# Mutating a nanobody against a plant CTD phosphatase

The target is the FCP1 homology domain of ubiquitin-like domain-containing CTD phosphatase from *Arabidopsis thaliana*.

Target sequence: CRQGKKLLVLDIDYTLFDHRSTAENPLQLMRPYLHEFLTAAYAEYDIMIWSATSMKWVELKMTELGVLNNPNYKVTALLDHLAMITVQSDTRGIFDCKPLGLIWALLPEFYNPGNTIMFDDLRRNFVMNPQNGLTIKPFRKAHANRDTDQELVKLTQYLLTI

Starting nanobody, numbered sequentially rather than by an antibody scheme: EVQLVESGGGLVQAGGSLRLFCAASGFTVSDYAISWLRQAPGKRREWVALITLIGNTFYADSVKDRFTISRDNAKNTVSLQMNSLKPEDTAIYFCARPPPGIVILYRDNYAYWGQGTQVTVSS

In silico complex, binder last:
Amino acid sequence: CRQGKKLLVLDIDYTLFDHRSTAENPLQLMRPYLHEFLTAAYAEYDIMIWSATSMKWVELKMTELGVLNNPNYKVTALLDHLAMITVQSDTRGIFDCKPLGLIWALLPEFYNPGNTIMFDDLRRNFVMNPQNGLTIKPFRKAHANRDTDQELVKLTQYLLTI
Amino acid sequence: EVQLVESGGGLVQAGGSLRLFCAASGFTVSDYAISWLRQAPGKRREWVALITLIGNTFYADSVKDRFTISRDNAKNTVSLQMNSLKPEDTAIYFCARPPPGIVILYRDNYAYWGQGTQVTVSS
């Protein structure tokens, strides 16, 4: 945690990585410009990864993609499905979501609603904090789309203007 | 019942080495990130090192290149090898485990820790 920095919270599946396609080299399923995006974001943002999968899978994937040990930026925290909460909606039933209030309660000297942004391909994940979330275009069919996808370039520009 | 028991502390001269051990029970050490923390008299508790579920290691700047955290899955233990010890390393050392669902790298956020083991480095 760096004093005076904002917070960027990122999903993995379909946000940074195509978890449904198959490849022998997992780097073939990585969203293009990931490391450039994180490097640029790290100038003004601390970075956290929050996934609906297990902690072991989160760490393994972030290691395989070169995120966890990258020399150009640091990851502040990893969160998994056990940090999510279950909510009940009269119209949408029971589902899990990612409450940013957990992070603000744990690290109030650094992060608050005024300096936190979450990128996730599923809008419902930030239902508890809708003003802090941005729904990301999902990165699907990596073998077909990796040569043209520029969503992380656009999100880099967004983060630098706000 | 989750328990963590530290051992291996003692008195050592500056420049010396010491190896601490953390014995875990009630959980498997490879299923969680495990940290070493320390607290010197009159000071706040300080994060020292962390080993992750798959074995990545992280260190505080003050101990980097002098301390090495490692894990023995067969014995369900984590250890801290401390080399080139300085008087400012004098502290009670604790091993610690985070709450479920979150691992904060480079600082303390822990639900369980042991009673600690004293390390005293004389000049």

All structures and changes in binding described here are computed predictions, and none has been checked by experiment.

## G101I and L105I

The first candidate pairs G101I with L105I in CDR3 and is predicted to be harmful. Isoleucine at 101 reaches the target's L82, A83 and L102, but loses glycine's backbone hydrogen bond to D80. At 105, the backbone bond to target T76 survives while packing against V75 disappears. The added hydrophobic contact apparently does not repay these losses, so the starting design remains the parent.

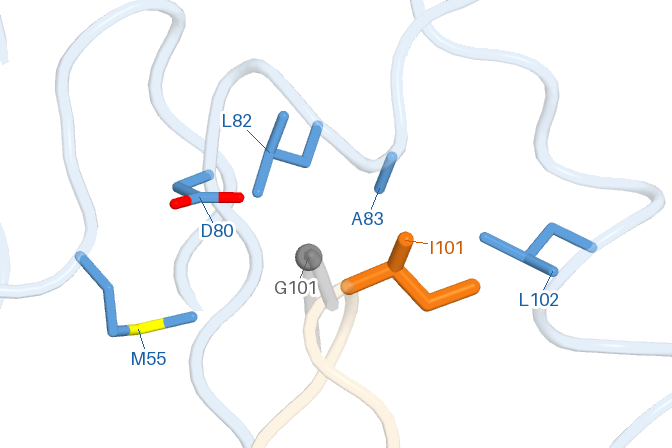
G101I near target D80, L82, A83 and L102, with the old side chain gray, the new one orange and target residues blue. Throughout, dashed lines are the polar contacts of just the one model drawn; only those that persist from model to model count as bonds in the text.

## I54A, I104F and Y106Q

Together, I54A, I104F and Y106Q are predicted to be very harmful. In CDR2, I54 lies against E59, L60 and T63 of a target helix, whereas alanine reaches only E59. The binder's F104 adds contact with target A77, and Q106 still meets target K74. Uncovering the helix is a plausible cost, though the binder's I102 also loses target L106.

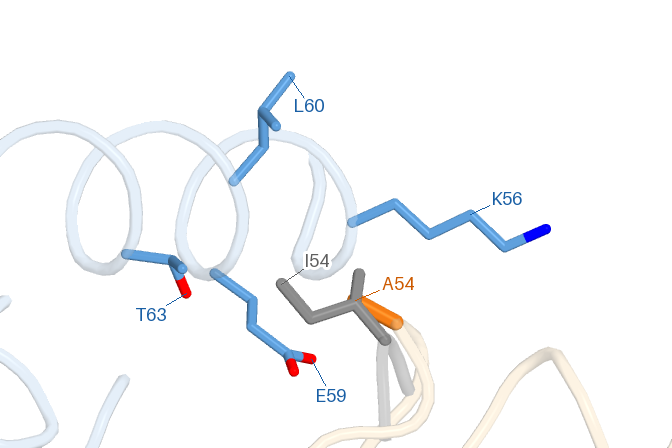
I54A beside the target's K56, E59, L60 and T63.

## L53M, I54H and G101K

Combining L53M, I54H and G101K is predicted to be strongly harmful. M53 preserves leucine's contacts, H54 gains a hydrogen bond to target E59 while trading T63 for K56, and K101 adds packing on target L82 and A83. These contacts do not explain such a large drop, although partly burying polar side chains may be costly.

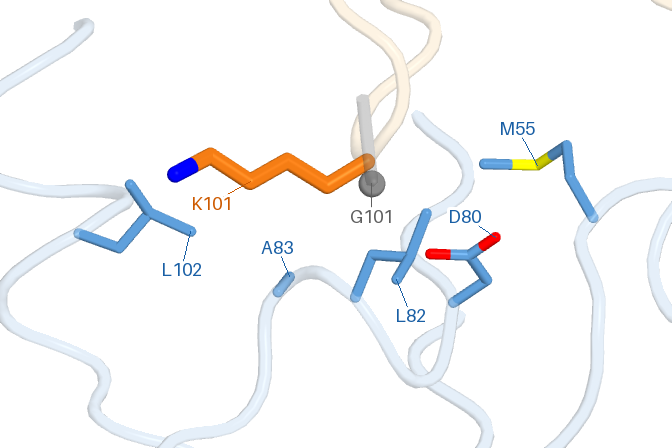
G101K with target residues D80, L82, A83 and L102.

## L53P, P100A and I102L

L53P, P100A and I102L are predicted to be harmless as a set, and the parent stays. Proline has no backbone NH to donate, and position 53 loses its bond to target E59 along with contact to M55. A100 only grazes target L82, while leucine at 102 keeps isoleucine's partners. A new salt bridge from binder D31 to target K56 may offset the losses.

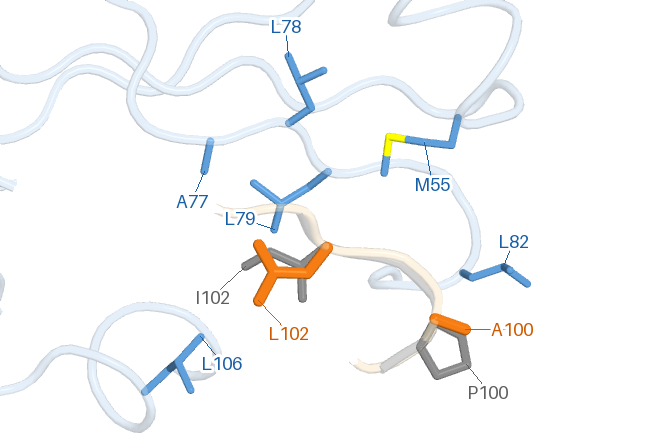
I102L and P100A near the target's L79, L82 and L106.

## I102L and I104L

The double mutation I102L and I104L is predicted to be neutral and is not kept. Position 102 still rests on target L79 and L106, and position 104 on target L107. This hydrophobic patch seems to accept either isomer, since the swap changes branching while preserving size.

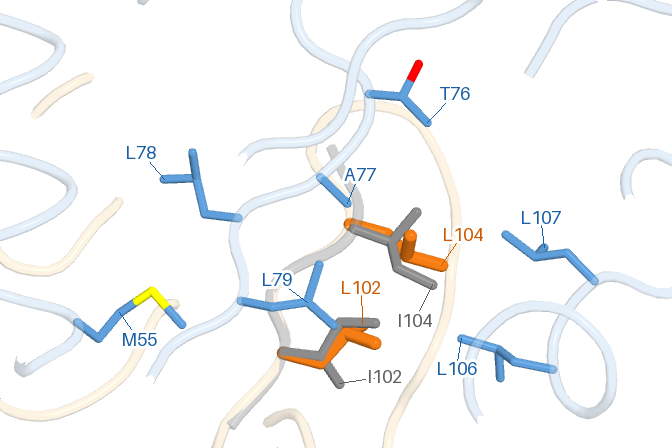
I102L and I104L facing target L79, L106 and L107.

## T52N, V103I and Y106L

The prediction for T52N, V103I and Y106L is harmful. N52 and I103 keep their predecessors' contacts, but leucine at 106 lets go of target K74. The binder's I54 and N56 also lose hydrogen bonds to target E59. A swap can thus look conservative at its own position while the surrounding network frays.

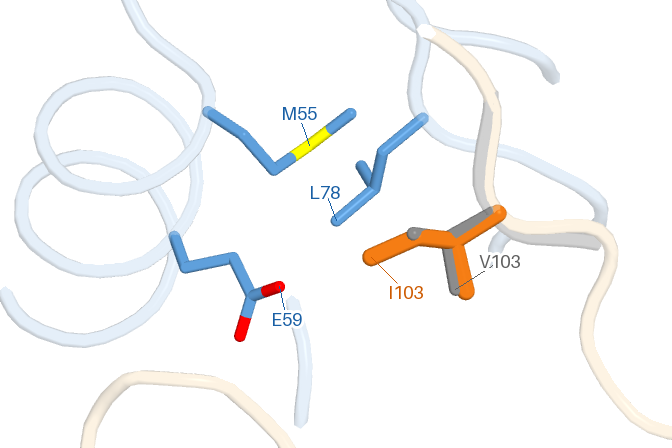
V103I among the target's M55, E59 and L78.

## Y106F and Y110P

Y106F with Y110P is predicted to be helpful, and this candidate becomes the parent. Phenylalanine lies against target K74 as tyrosine does, and position 110 has no lasting target contact before or after. Binder I54 even loses target T63, so the contacts leave the gain unexplained. Proline might restrict CDR3 to a useful shape.

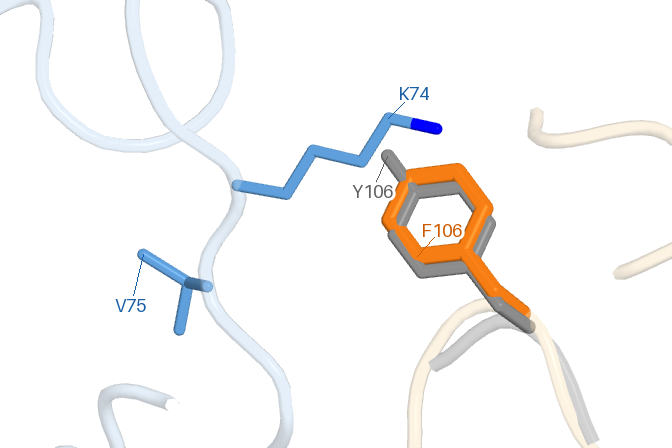
Y106F next to target K74 and V75.

## V103D, L105W and N109Y

Adding V103D, L105W and N109Y is predicted to be harmless, with no gain to carry forward. Aspartate gives up valine's packing on target M55, and tryptophan reaches target L68 and L78 instead of V75. Y109 remains at the fringe of target L106. The backbone bonds from 103 and 105 to target L78 and T76 persist, which may explain the tolerance.

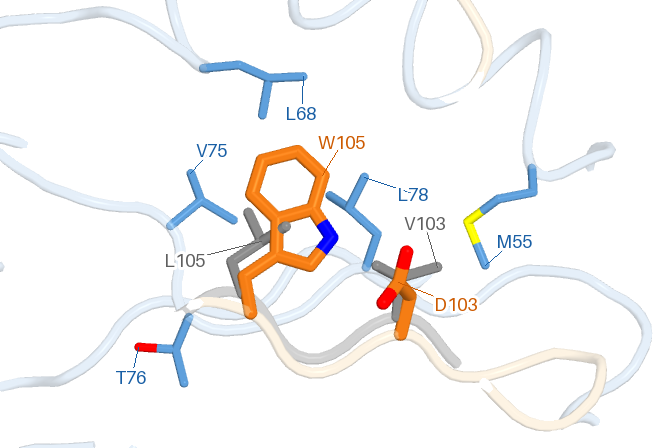
L105W and V103D with target M55, L68, V75, T76 and L78.

## I54L, I102L and V103L

Three changes to leucine, I54L, I102L and V103L, are predicted to be neutral, so the parent stands. Positions 54 and 102 retain their partners. L103 keeps its backbone bond but loses target M55, while the binder's N56 and F58 pick up target L68, in what looks like an even exchange.

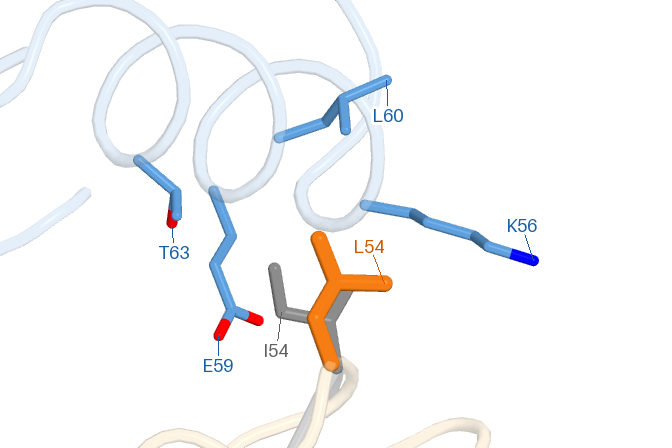
I54L against target K56, E59, L60 and T63.

## I54N, V103D and R107M

I54N, V103D and R107M together are predicted to be slightly harmful. Asparagine adds hydrogen bonds to target E59 and the backbone of K56. However, D103 leaves target M55, and uncharged M107 forfeits the salt bridge to target E109 and most contact with L107. The new polar bonds may cushion those losses.

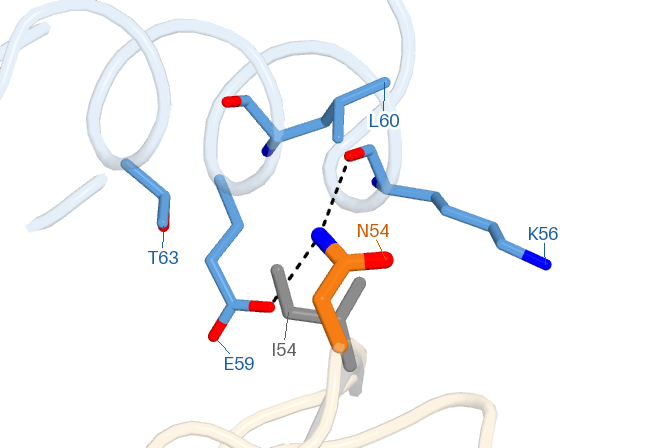
I54N alongside the target's K56, E59, L60 and T63.

## I54V and F106R

Pairing I54V with F106R is predicted to be harmless, and neither is retained. The shorter valine still covers target E59 and L60 but misses K56. Arginine packs against target K74 despite their shared positive charge, suggesting that this position does not strictly need an aromatic ring.

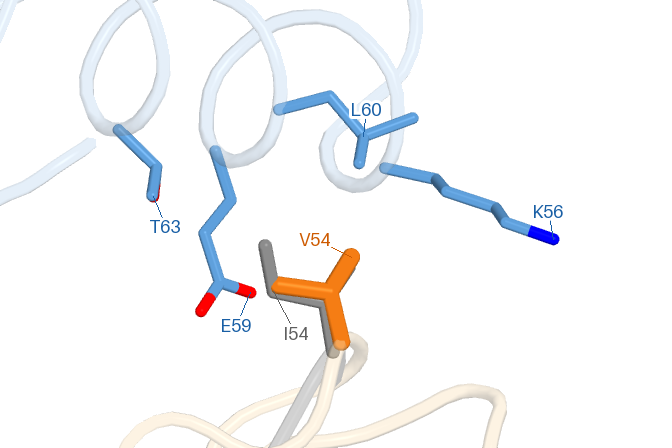
I54V near target residues K56, E59, L60 and T63.

## I54L, I102L and F106Y

I54L, I102L and F106Y are predicted to be slightly helpful, giving a new parent that retains P110. L54 holds target E59 and L60 but loses K56, and leucine at 102 holds target L79 but loses L106. The restored tyrosine stays on target K74. A salt bridge between binder D31 and target K56 may contribute, though it also appears in much poorer candidates.

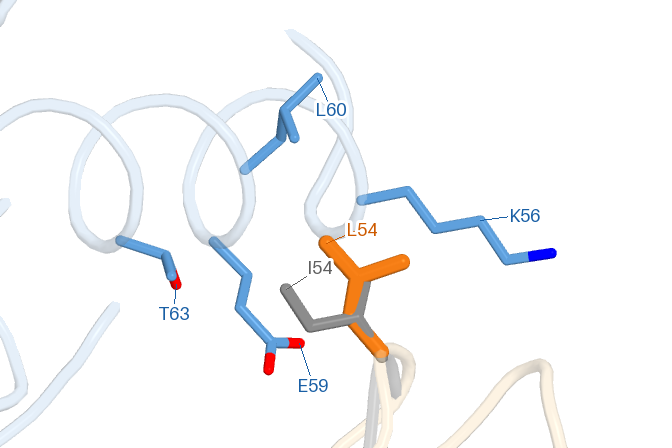
I54L with the target's K56, E59, L60 and T63.

## P100A, V103Q and R107S

On this parent, P100A, V103Q and R107S are predicted to be harmful. Position 100 hardly meets target L82 either way, and glutamine keeps valine's interactions while adding packing on target L78. The clearest loss is at 107, where short serine reaches neither target L107 nor E109, making it the likeliest cause.

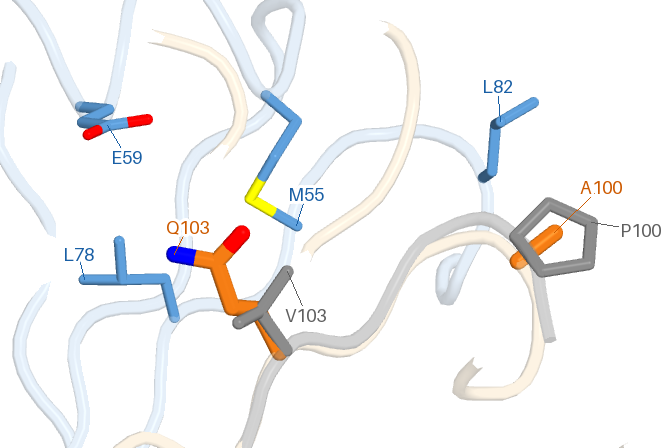
V103Q and P100A near target M55, L78 and L82.

## L53K, G55H and G101F

The combination of L53K, G55H and G101F is predicted to be very harmful. Lysine loses leucine's packing on target M55 and K56 and its backbone bond to E59, perhaps because K56 repels it. The binder's D31 salt bridge goes too, and H55 adds little. F101 covers target L82, A83 and L102 without rescuing the candidate.

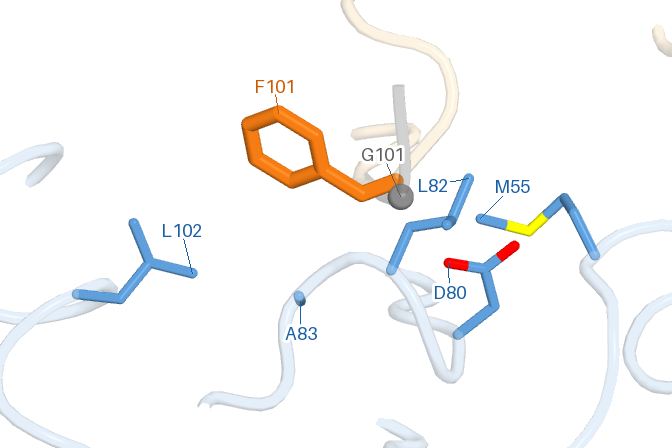
G101F beside the target's D80, L82, A83 and L102.

## L102M and R107Y

L102M plus R107Y is predicted to be neutral, leaving the parent in place. Methionine keeps target L79 and extends to L106. Tyrosine replaces the salt bridge to target E109 with a hydrogen bond and lies against C1, L107 and F110. Position 107 can apparently do without charge if it still supplies packing and a polar partner.

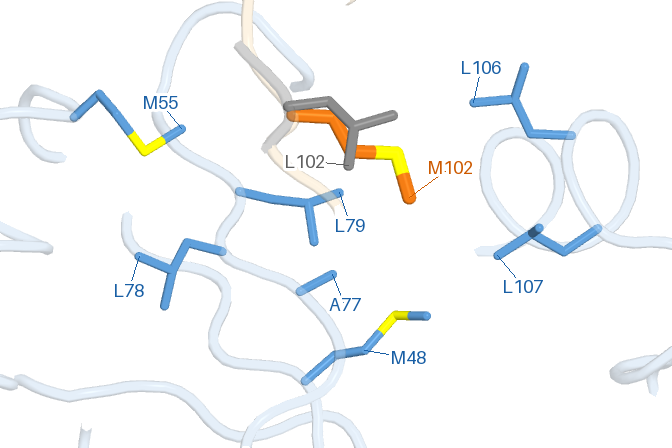
Binder mutation L102M among target L79, L106 and L107.

## P99A, V103L and I104L

P99A, V103L and I104L are predicted to be helpful, and all are carried forward. L103 keeps target M55 and the backbone bond to L78, L104 sits more loosely than isoleucine, and position 99 stays off the interface. Elsewhere, binder L54, L102 and R107 gain target K56, L106 and C1 respectively, although L53 loses target M55 and D31 its salt bridge. The loop may be settling differently, but no single mutation can take the credit.

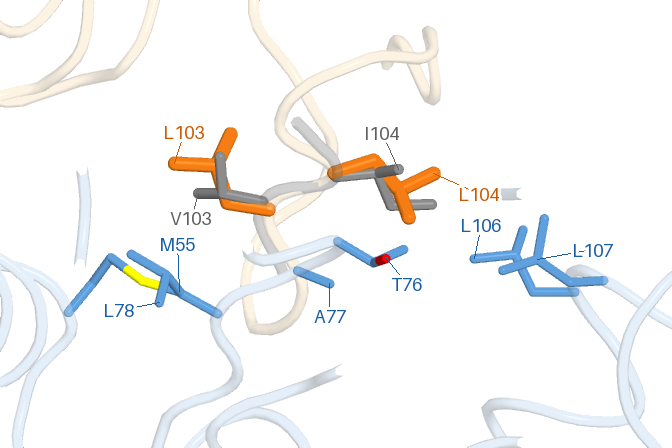
V103L and I104L with target M55, A77, L78, L106 and L107.

## N56H, G101K and L104F

Introducing N56H, G101K and L104F is predicted to be harmful. Histidine keeps hydrogen bonds to target T63 and N69 but drops the one to E59. K101 and F104 both add packing, yet binder L102 loses target L106, and R107 loses target C1 and L107. The larger side chains may displace their neighbors.

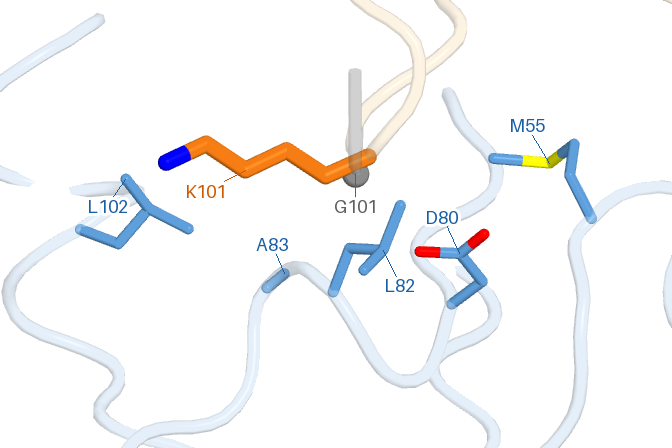
G101K facing target D80, L82, A83 and L102.

## What the predictions favor

The best design carries I54L, P99A, I102L, V103L, I104L and Y110P, and is predicted to bind far better than the start.

Its sequence: EVQLVESGGGLVQAGGSLRLFCAASGFTVSDYAISWLRQAPGKRREWVALITLLGNTFYADSVKDRFTISRDNAKNTVSLQMNSLKPEDTAIYFCARPAPGLLLLYRDNPAYWGQGTQVTVSS

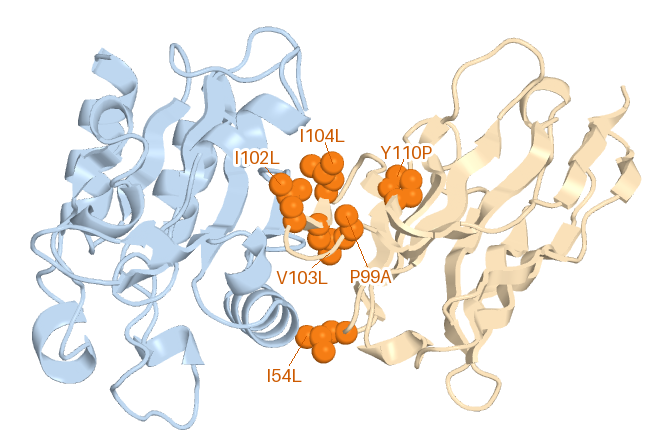
The final complex, with the target pale blue, the binder pale orange and side chains that differ from the start as orange spheres.

In CDR2, the predictions favor hydrogen bonds converging on target E59 from binder T52, N56 and the backbones of 53 and 54. Leucines at 53 and 54 cover the helix around it. Candidates with lysine at 53, or alanine or histidine at 54, fare much worse, though always alongside other mutations.

In CDR3, the backbone at 101, 103 and 105 pairs with target D80, L78 and T76. Glycine is the preferred choice at 101, since every candidate replacing it ranks lower despite extra packing. Medium aliphatic side chains suit 102 through 105, with leucine at all four in the best design. Position 106 favors a residue able to lie against target K74, and 107 one that both packs and bonds to target E109, such as arginine or tyrosine rather than serine or methionine.

Binder A99 and P110 accompany predicted gains without steady target contact, so loop shape may matter too. Overall, the predictions favor preserving the E59 network and the backbone pairing, and avoiding bulk that adds contacts at their expense.